The target is ATP synthase subunit delta from Bacillota.

Target sequence: MTQIARLYGGSMYDLAAEEKITDTVMEQMQTIRQLFGENPDYVRLLSEPSIPKVERTKLLETAFGQEAERYLVNFLKLLCERGILGEYAGCCEEFTRRYNVDHNIATAVVTSAVALTEEQMKALKDKLEKLSGKTVTLTQKTDPTVLAGLRVELEGKQLDGTVKSRLDGLSRKLNELIV

Starting minibinder sequence: MKKYKDLEGITKEEYEEGKYDAKEYAKYAENLDYEDKEEIKEIFEKFDEGYNPFIGILKLLYILDKQ

Modelled complex:
Amino acid sequence: MTQIARLYGGSMYDLAAEEKITDTVMEQMQTIRQLFGENPDYVRLLSEPSIPKVERTKLLETAFGQEAERYLVNFLKLLCERGILGEYAGCCEEFTRRYNVDHNIATAVVTSAVALTEEQMKALKDKLEKLSGKTVTLTQKTDPTVLAGLRVELEGKQLDGTVKSRLDGLSRKLNELIV
Amino acid sequence: MKKYKDLEGITKEEYEEGKYDAKEYAKYAENLDYEDKEEIKEIFEKFDEGYNPFIGILKLLYILDKQ
Repeated sequence: MTQIARLYGGSMYDLAAEEKITDTVMEQMQTIRQLFGENPDYVRLLSEPSIPKVERTKLLETAFGQEAERYLVNFLKLLCERGILGEYAGCCEEFTRRYNVDHNIATAVVTSAVALTEEQMKALKDKLEKLSGKTVTLTQKTDPTVLAGLRVELEGKQLDGTVKSRLDGLSRKLNELIV
Repeated sequence: MKKYKDLEGITKEEYEEGKYDAKEYAKYAENLDYEDKEEIKEIFEKFDEGYNPFIGILKLLYILDKQ
């Protein structure tokens, strides 16, 4: 993570916390990040030095000015004016890191050959919450090359066999799905 | 209120640059009412106590949007 992303993303988080809008900004930042990923030509246009700053920031106002928090729209304009809009994804990562620390949230990813049911996802989430002592945000990936069982990552660390034994009841049920 | 010493990874140079930038943005605040002018004054007074100038800039931009 760059120093710019840490500084600007951290500052945006602290502002959102002061203004009591962290939940709203968290949601909107992720939505805008997804839109930027889906619209690379738009981001390239915002980053084009031959286009005046006023015109580039007007594009941001047109796109987000009526729906996004004003602080967040101005944050985007600030990144754009300084030629550092490419740091936005990193700013979102720092904002999320600070949000998760303050809310006692851990992130987890489960990878399996076949998509898990809602019941299986809930059961895994509940066990990971008991294991970590945190609220767990659980997402799933499917990878047909996974031959058996699950791969679980918690806060970026793959769970080892000792941790898997604490999940043994759930892991056994999920292994049965692959057969 | 967070002071610059409490900010993760901010250097003294970055802090002073942020304060300078906030002063430049404040030059656009010519047509604000008394309440908004007092809010800007409070932001700059907090810089003497080490308030994060990047938060200050975002608050200034919010105030300027009212014009």

All structures and binding outcomes here are computer predictions, and none has been measured.

## Design 1: L61Q

With L61Q, computed binding goes down relative to the starting design. Position 61 lies on the binder's third helix, where leucine rests against target N74. Glutamine still reaches N74 but makes no hydrogen bond with it, so the contacts offer little explanation for the drop. The starting design remains the current lead.

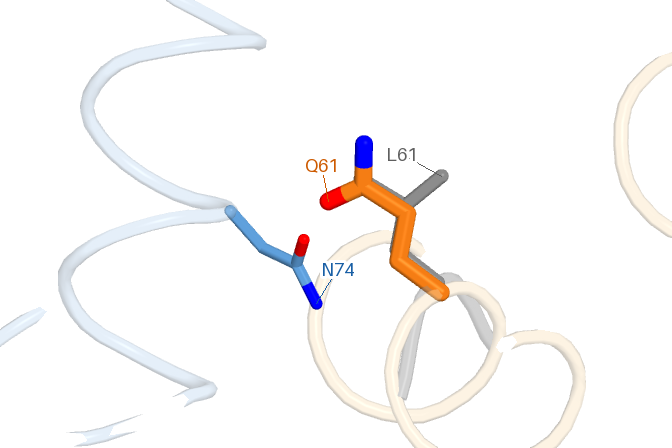
L61Q beside target N74, with the old side chain in gray, the new one in orange and the target in blue. In every panel, a dashed line is a polar contact in that particular model; the text counts only contacts that most of the models share.

## Design 2: D21E and L58N

D21E and L58N together come out far behind in the prediction. On the binder's first helix, glutamate at 21 keeps the salt bridge that aspartate makes with target R82. The bigger change is on helix 3, where L58 sits against target L15 and F75. Asparagine still touches L15, but leaves F75 for Y71 and hydrogen bonds to that residue's backbone. A polar amide is a poor substitute for leucine among hydrophobic side chains, which makes L58N the likelier cause, though the pair cannot separate them.

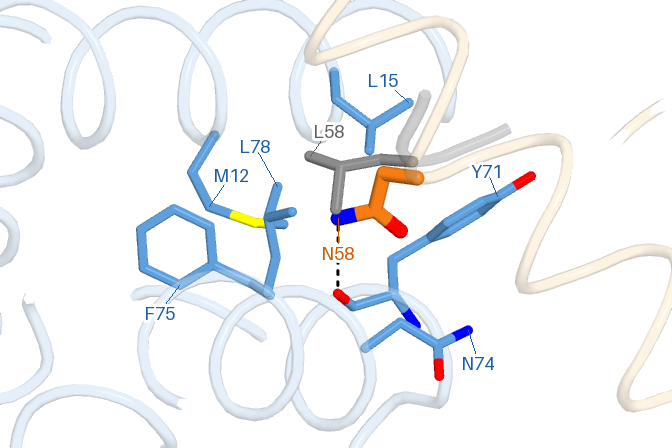
L58N among target M12, L15, Y71, N74, F75 and L78.

## Design 3: G18I

G18I sends computed binding up. Glycine at this helix 1 position has no lasting contact with the target, whereas isoleucine lies against target R82. Arginine has a hydrocarbon stem that can accept such a neighbor, and replacing glycine may also steady the helix. The gain comes even though binder Y51 loses its hydrogen bond to target E18, binder I55 its contact with S11, and binder D65 its close packing with R70. This design becomes the current lead.

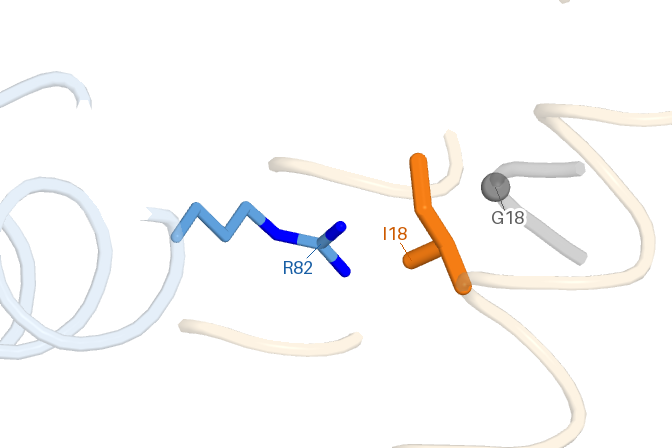
G18I next to target R82.

## Design 4: F54S

F54S falls far behind the current lead in the prediction. The phenylalanine, on helix 3, spreads across target L7, Y8 and S11, while serine reaches only Y8. Binder I55 also trades target L15 for S11, and new contacts from binder E17 to R82 and D65 to R70 do not make up the loss. Since this is a single edit, the cost belongs to position 54, most plausibly because a small hydroxyl group cannot cover the surface that the ring buries.

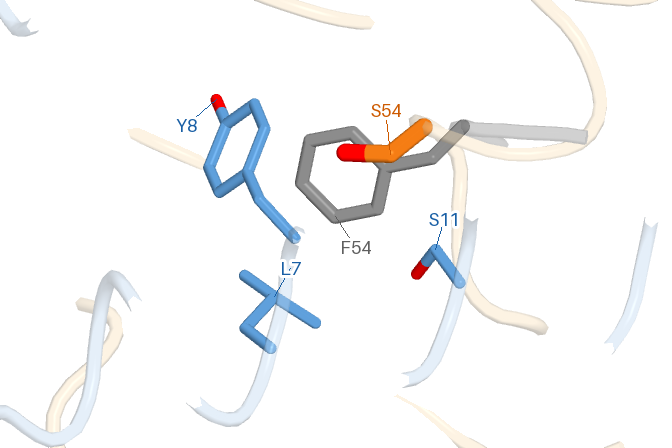
F54S with target L7, Y8 and S11.

## Design 5: L7F and K59L

When L7F is combined with K59L, computed binding goes down sharply. In the current lead, binder L7 sits in a loop and touches the target's own L7, while K59 on helix 3 lies along target L15 and forms a salt bridge with E18. The variant cannot be placed reliably on the target, so its contacts are unknown. Leucine at 59 necessarily gives up the charge pair, and phenylalanine might crowd the loop, but either edit or both could be responsible.

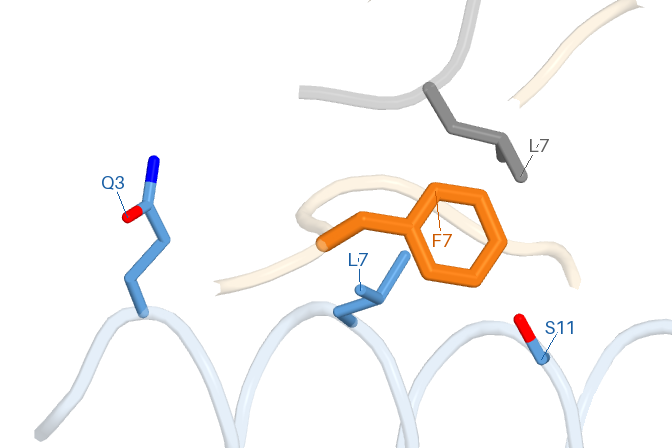
L7F near target Q3, L7 and S11, with the variant superimposed on the earlier design's pose.

## Design 6: K5E and L61Q

K5E with L61Q leaves computed binding essentially unchanged. Loop position 5 has no stable target contact with either charge, and glutamine at 61 meets target N74 as leucine does. L61Q alone is unfavorable in the starting design, but here it accompanies both G18I and K5E. Its cost may depend on that background, and the contacts do not show why. Neither edit is kept.

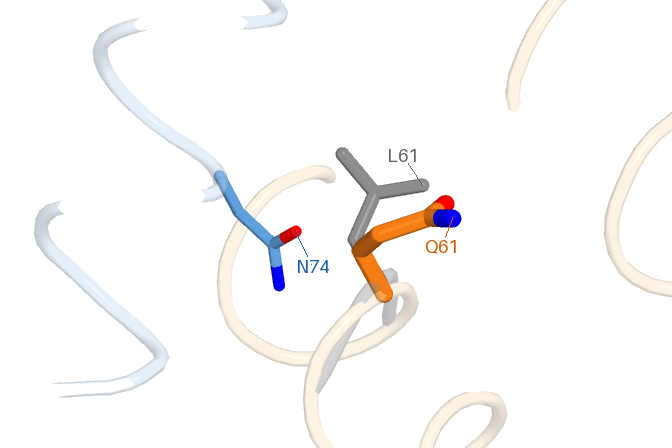
L61Q and its target neighbor N74.

## Design 7: I18L and D21G

The pair I18L and D21G comes out level with the current lead in the prediction. Both positions face target R82 from helix 1. Leucine only grazes the arginine, and glycine removes the salt bridge from position 21 altogether. That bridge therefore looks dispensable, perhaps because water competes well for exposed charges. The result also hints that G18I helps partly by replacing a flexible glycine, since close contact from 18 is not needed here. The current lead keeps I18 and D21.

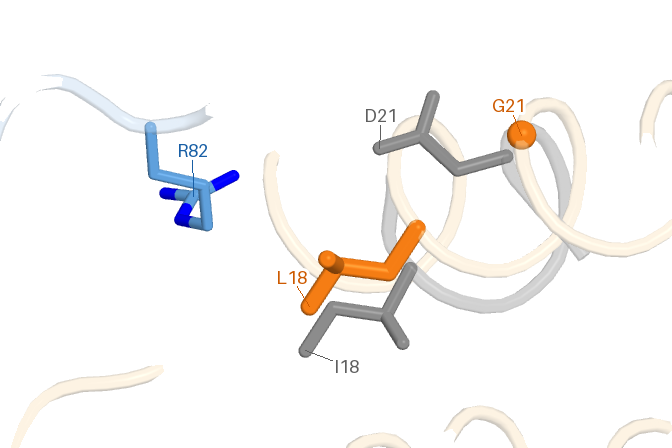
I18L and D21G around target R82.

## Design 8: Y62E

Computed binding goes down with Y62E. The tyrosine, on helix 3, lies against target R70 and Y71, and glutamate retains only Y71. One might expect an acid to pair with the nearby arginine, but no salt bridge forms. The edit seems to give up a broad contact surface without getting a useful polar interaction in return.

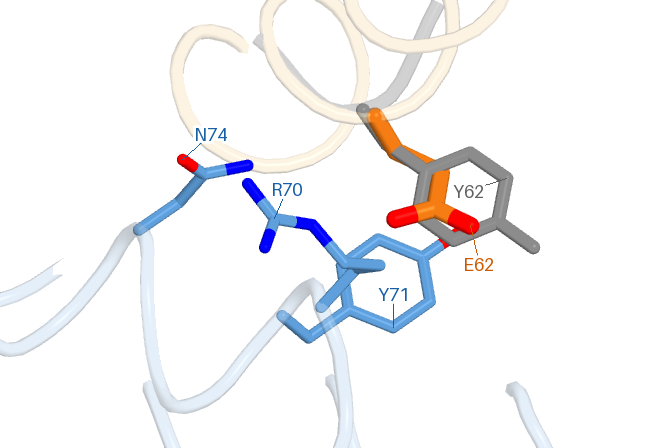
Y62E with target R70, Y71 and N74.

## Design 9: G56L and K59R

G56L plus K59R comes out ahead in the prediction. Position 56 makes no persistent target contact before or after, so any benefit there is probably indirect, such as a firmer helix 3. At 59, arginine keeps the contact with target L15 and extends the salt bridging from E18 alone to E18 and E19, a job suited to its broad, charged guanidinium group. Binder I55 also regains target S11. The credit cannot be divided between the edits, and both join G18I in the current lead.

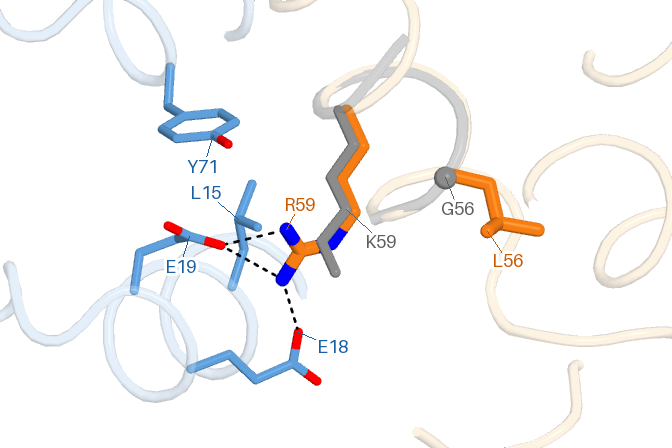
K59R and G56L with target L15, E18, E19 and Y71.

## Design 10: E8D and L58D

E8D and L58D bring computed binding down steeply. In the loop, aspartate at 8 preserves the hydrogen bond to target Q3 and also nestles against it. At 58, leucine touches target L15, N74 and F75, whereas aspartate keeps L15 and shifts to Y71. As with asparagine in design 2, a polar residue here loses F75, and burying a charge would add a further penalty. Both designs carry a second edit, but together they point to a need for a hydrophobic side chain at 58.

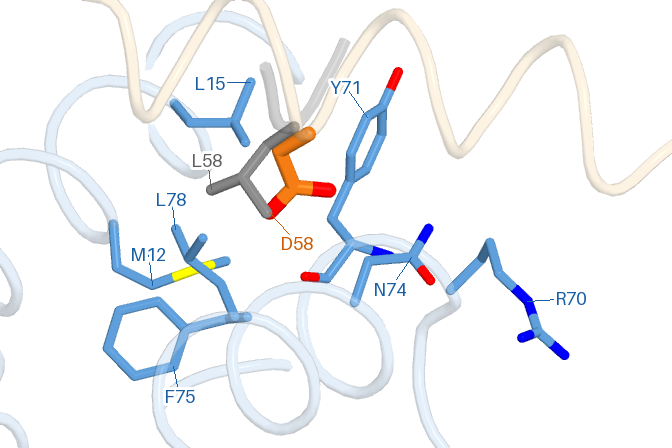
L58D surrounded by target M12, L15, R70, Y71, N74, F75 and L78.

## Design 11: R59H

R59H makes no real difference to computed binding. Histidine gives up the salt bridges to target E18 and E19, yet stays against L15, touches E19 and Y71, and hydrogen bonds to Y71. These contacts apparently compensate, so a full positive charge is not the only way to serve this site. The current lead retains arginine.

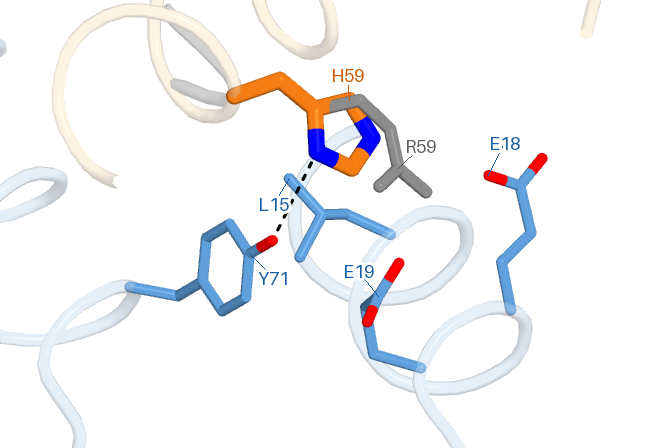
R59H with target L15, E18, E19 and Y71.

## Design 12: L61E and D65E

With L61E and D65E, computed binding holds steady. Glutamate at 61 still contacts target N74. Further along helix 3, the longer acid at 65 keeps the salt bridge to R70 and the hydrogen bond to N74, and adds a bridge to K77.

Elsewhere, binder I10 gains target L7, binder F54 swaps S11 for L78, binder Y25 loses its hydrogen bond to E81, and binder K2 approaches the like-charged R98. Gains and losses may simply cancel, and the edits are not carried forward.

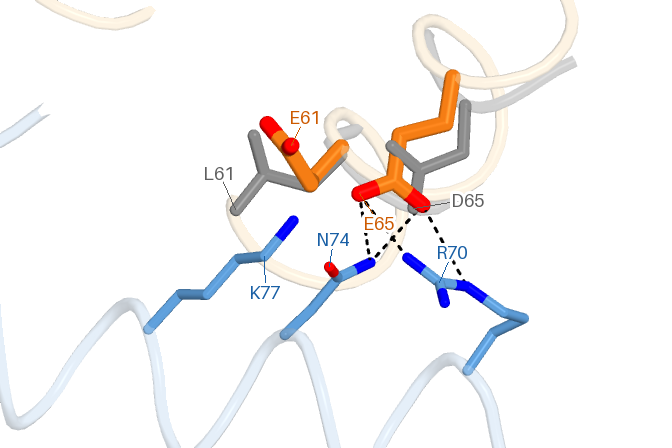
D65E and L61E facing target R70, N74 and K77.

## Design 13: Y62V

Y62V ties with the current lead in the prediction. Although much smaller than tyrosine, valine touches both target R70 and Y71. Position 62 thus does not seem to require an aromatic ring or a hydroxyl, and a compact nonpolar group can do the job. Y62 stays in the current lead.

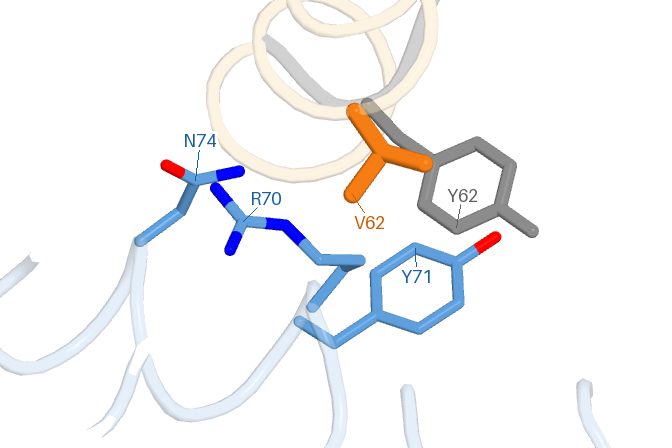
Y62V beside target R70, Y71 and N74.

## Design 14: D65Y

D65Y comes out behind in the prediction. Aspartate forms a salt bridge with target R70 and a hydrogen bond with N74, and tyrosine abandons both to lean on K77. Binder Y25 gains packing with target E81, L58 reaches L78, and R59 hydrogen bonds to Y71, but these do not offset the change. Given that glutamate is tolerated in design 12, an acid appears to suit this basic, polar patch better than a bulky ring does.

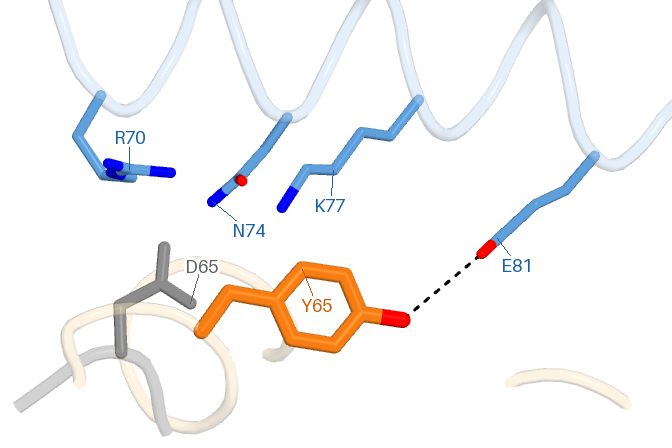
D65Y with target R70, N74, K77 and E81.

## Design 15: E14D and Y62D

Computed binding hardly moves with E14D and Y62D. Position 14, on helix 1, has no regular target contact as either acid. Aspartate at 62 loses target R70, as glutamate does in design 8, but it both touches and hydrogen bonds to Y71. That bond could explain why the shorter acid is tolerated, although the companion edit and the newer background cloud the comparison. Neither edit is adopted.

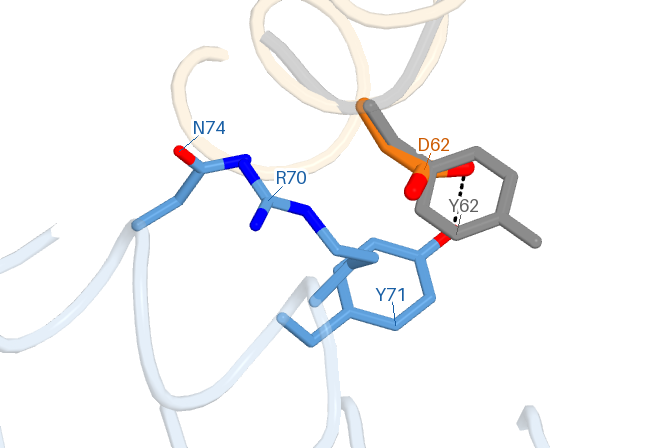
Y62D near target R70, Y71 and N74.

## Design 16: L61T

L61T finishes on a par with the current lead in the prediction. Threonine replaces leucine's nonpolar contact with a hydrogen bond to target N74, while binder L58 gains target L78 and D65 settles against R70. The exchange looks even, consistent with a position that accepts several chemistries, and L61 is retained.

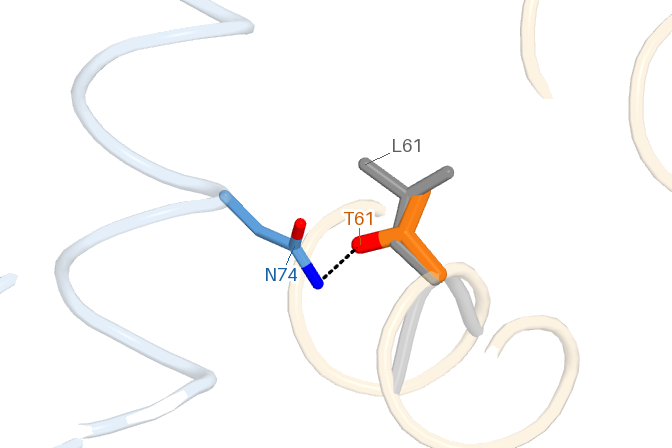
L61T alongside target N74.

## The final design

The best design overall is design 9, carrying G18I, G56L and K59R. It comes out far ahead of the start in predicted binding, with a confidently modelled interface.

Final sequence: MKKYKDLEGITKEEYEEIKYDAKEYAKYAENLDYEDKEEIKEIFEKFDEGYNPFILILRLLYILDKQ

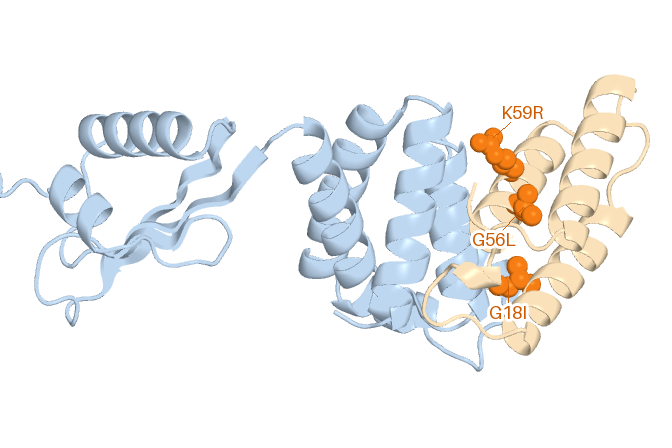
The final complex, with the target in pale blue, the binder in pale orange and side chains that differ from the start as orange spheres.

## What this target wants

The predictions favor a binder helix with a hydrophobic center laid across the target's helices. Binder F54 covers target L7, Y8 and S11, I55 meets S11, D14 and L15, and L58 sits against L15, N74 and F75. A large hydrophobic side chain at 54 has the most direct support, followed by a nonpolar one at 58, while I55 is untested. Serine at 54 and asparagine or aspartate at 58 accompany large predicted losses, as does the combination of L7F and K59L.

Around that center, the predictions favor side chains that complement the target's polar groups. Position 59 works as arginine pairing with target E18 and E19, or as histidine bonding to Y71. Position 65 suits an acid that engages target R70 and N74, and tyrosine is best avoided there. At 62, tyrosine or valine spans target R70 and Y71, and aspartate bonded to Y71 is tolerated, but glutamate is disfavored. Position 61 is fairly permissive, though no replacement improves on leucine and glutamine can cost predicted binding.

Finally, the predictions favor isoleucine over glycine at binder position 18, and leucine at 56 in combination with R59. Neither appears among the final design's steady target contacts, where R82 is held by binder E17 and D21, so any help they give may come from supporting the helices that present the interface.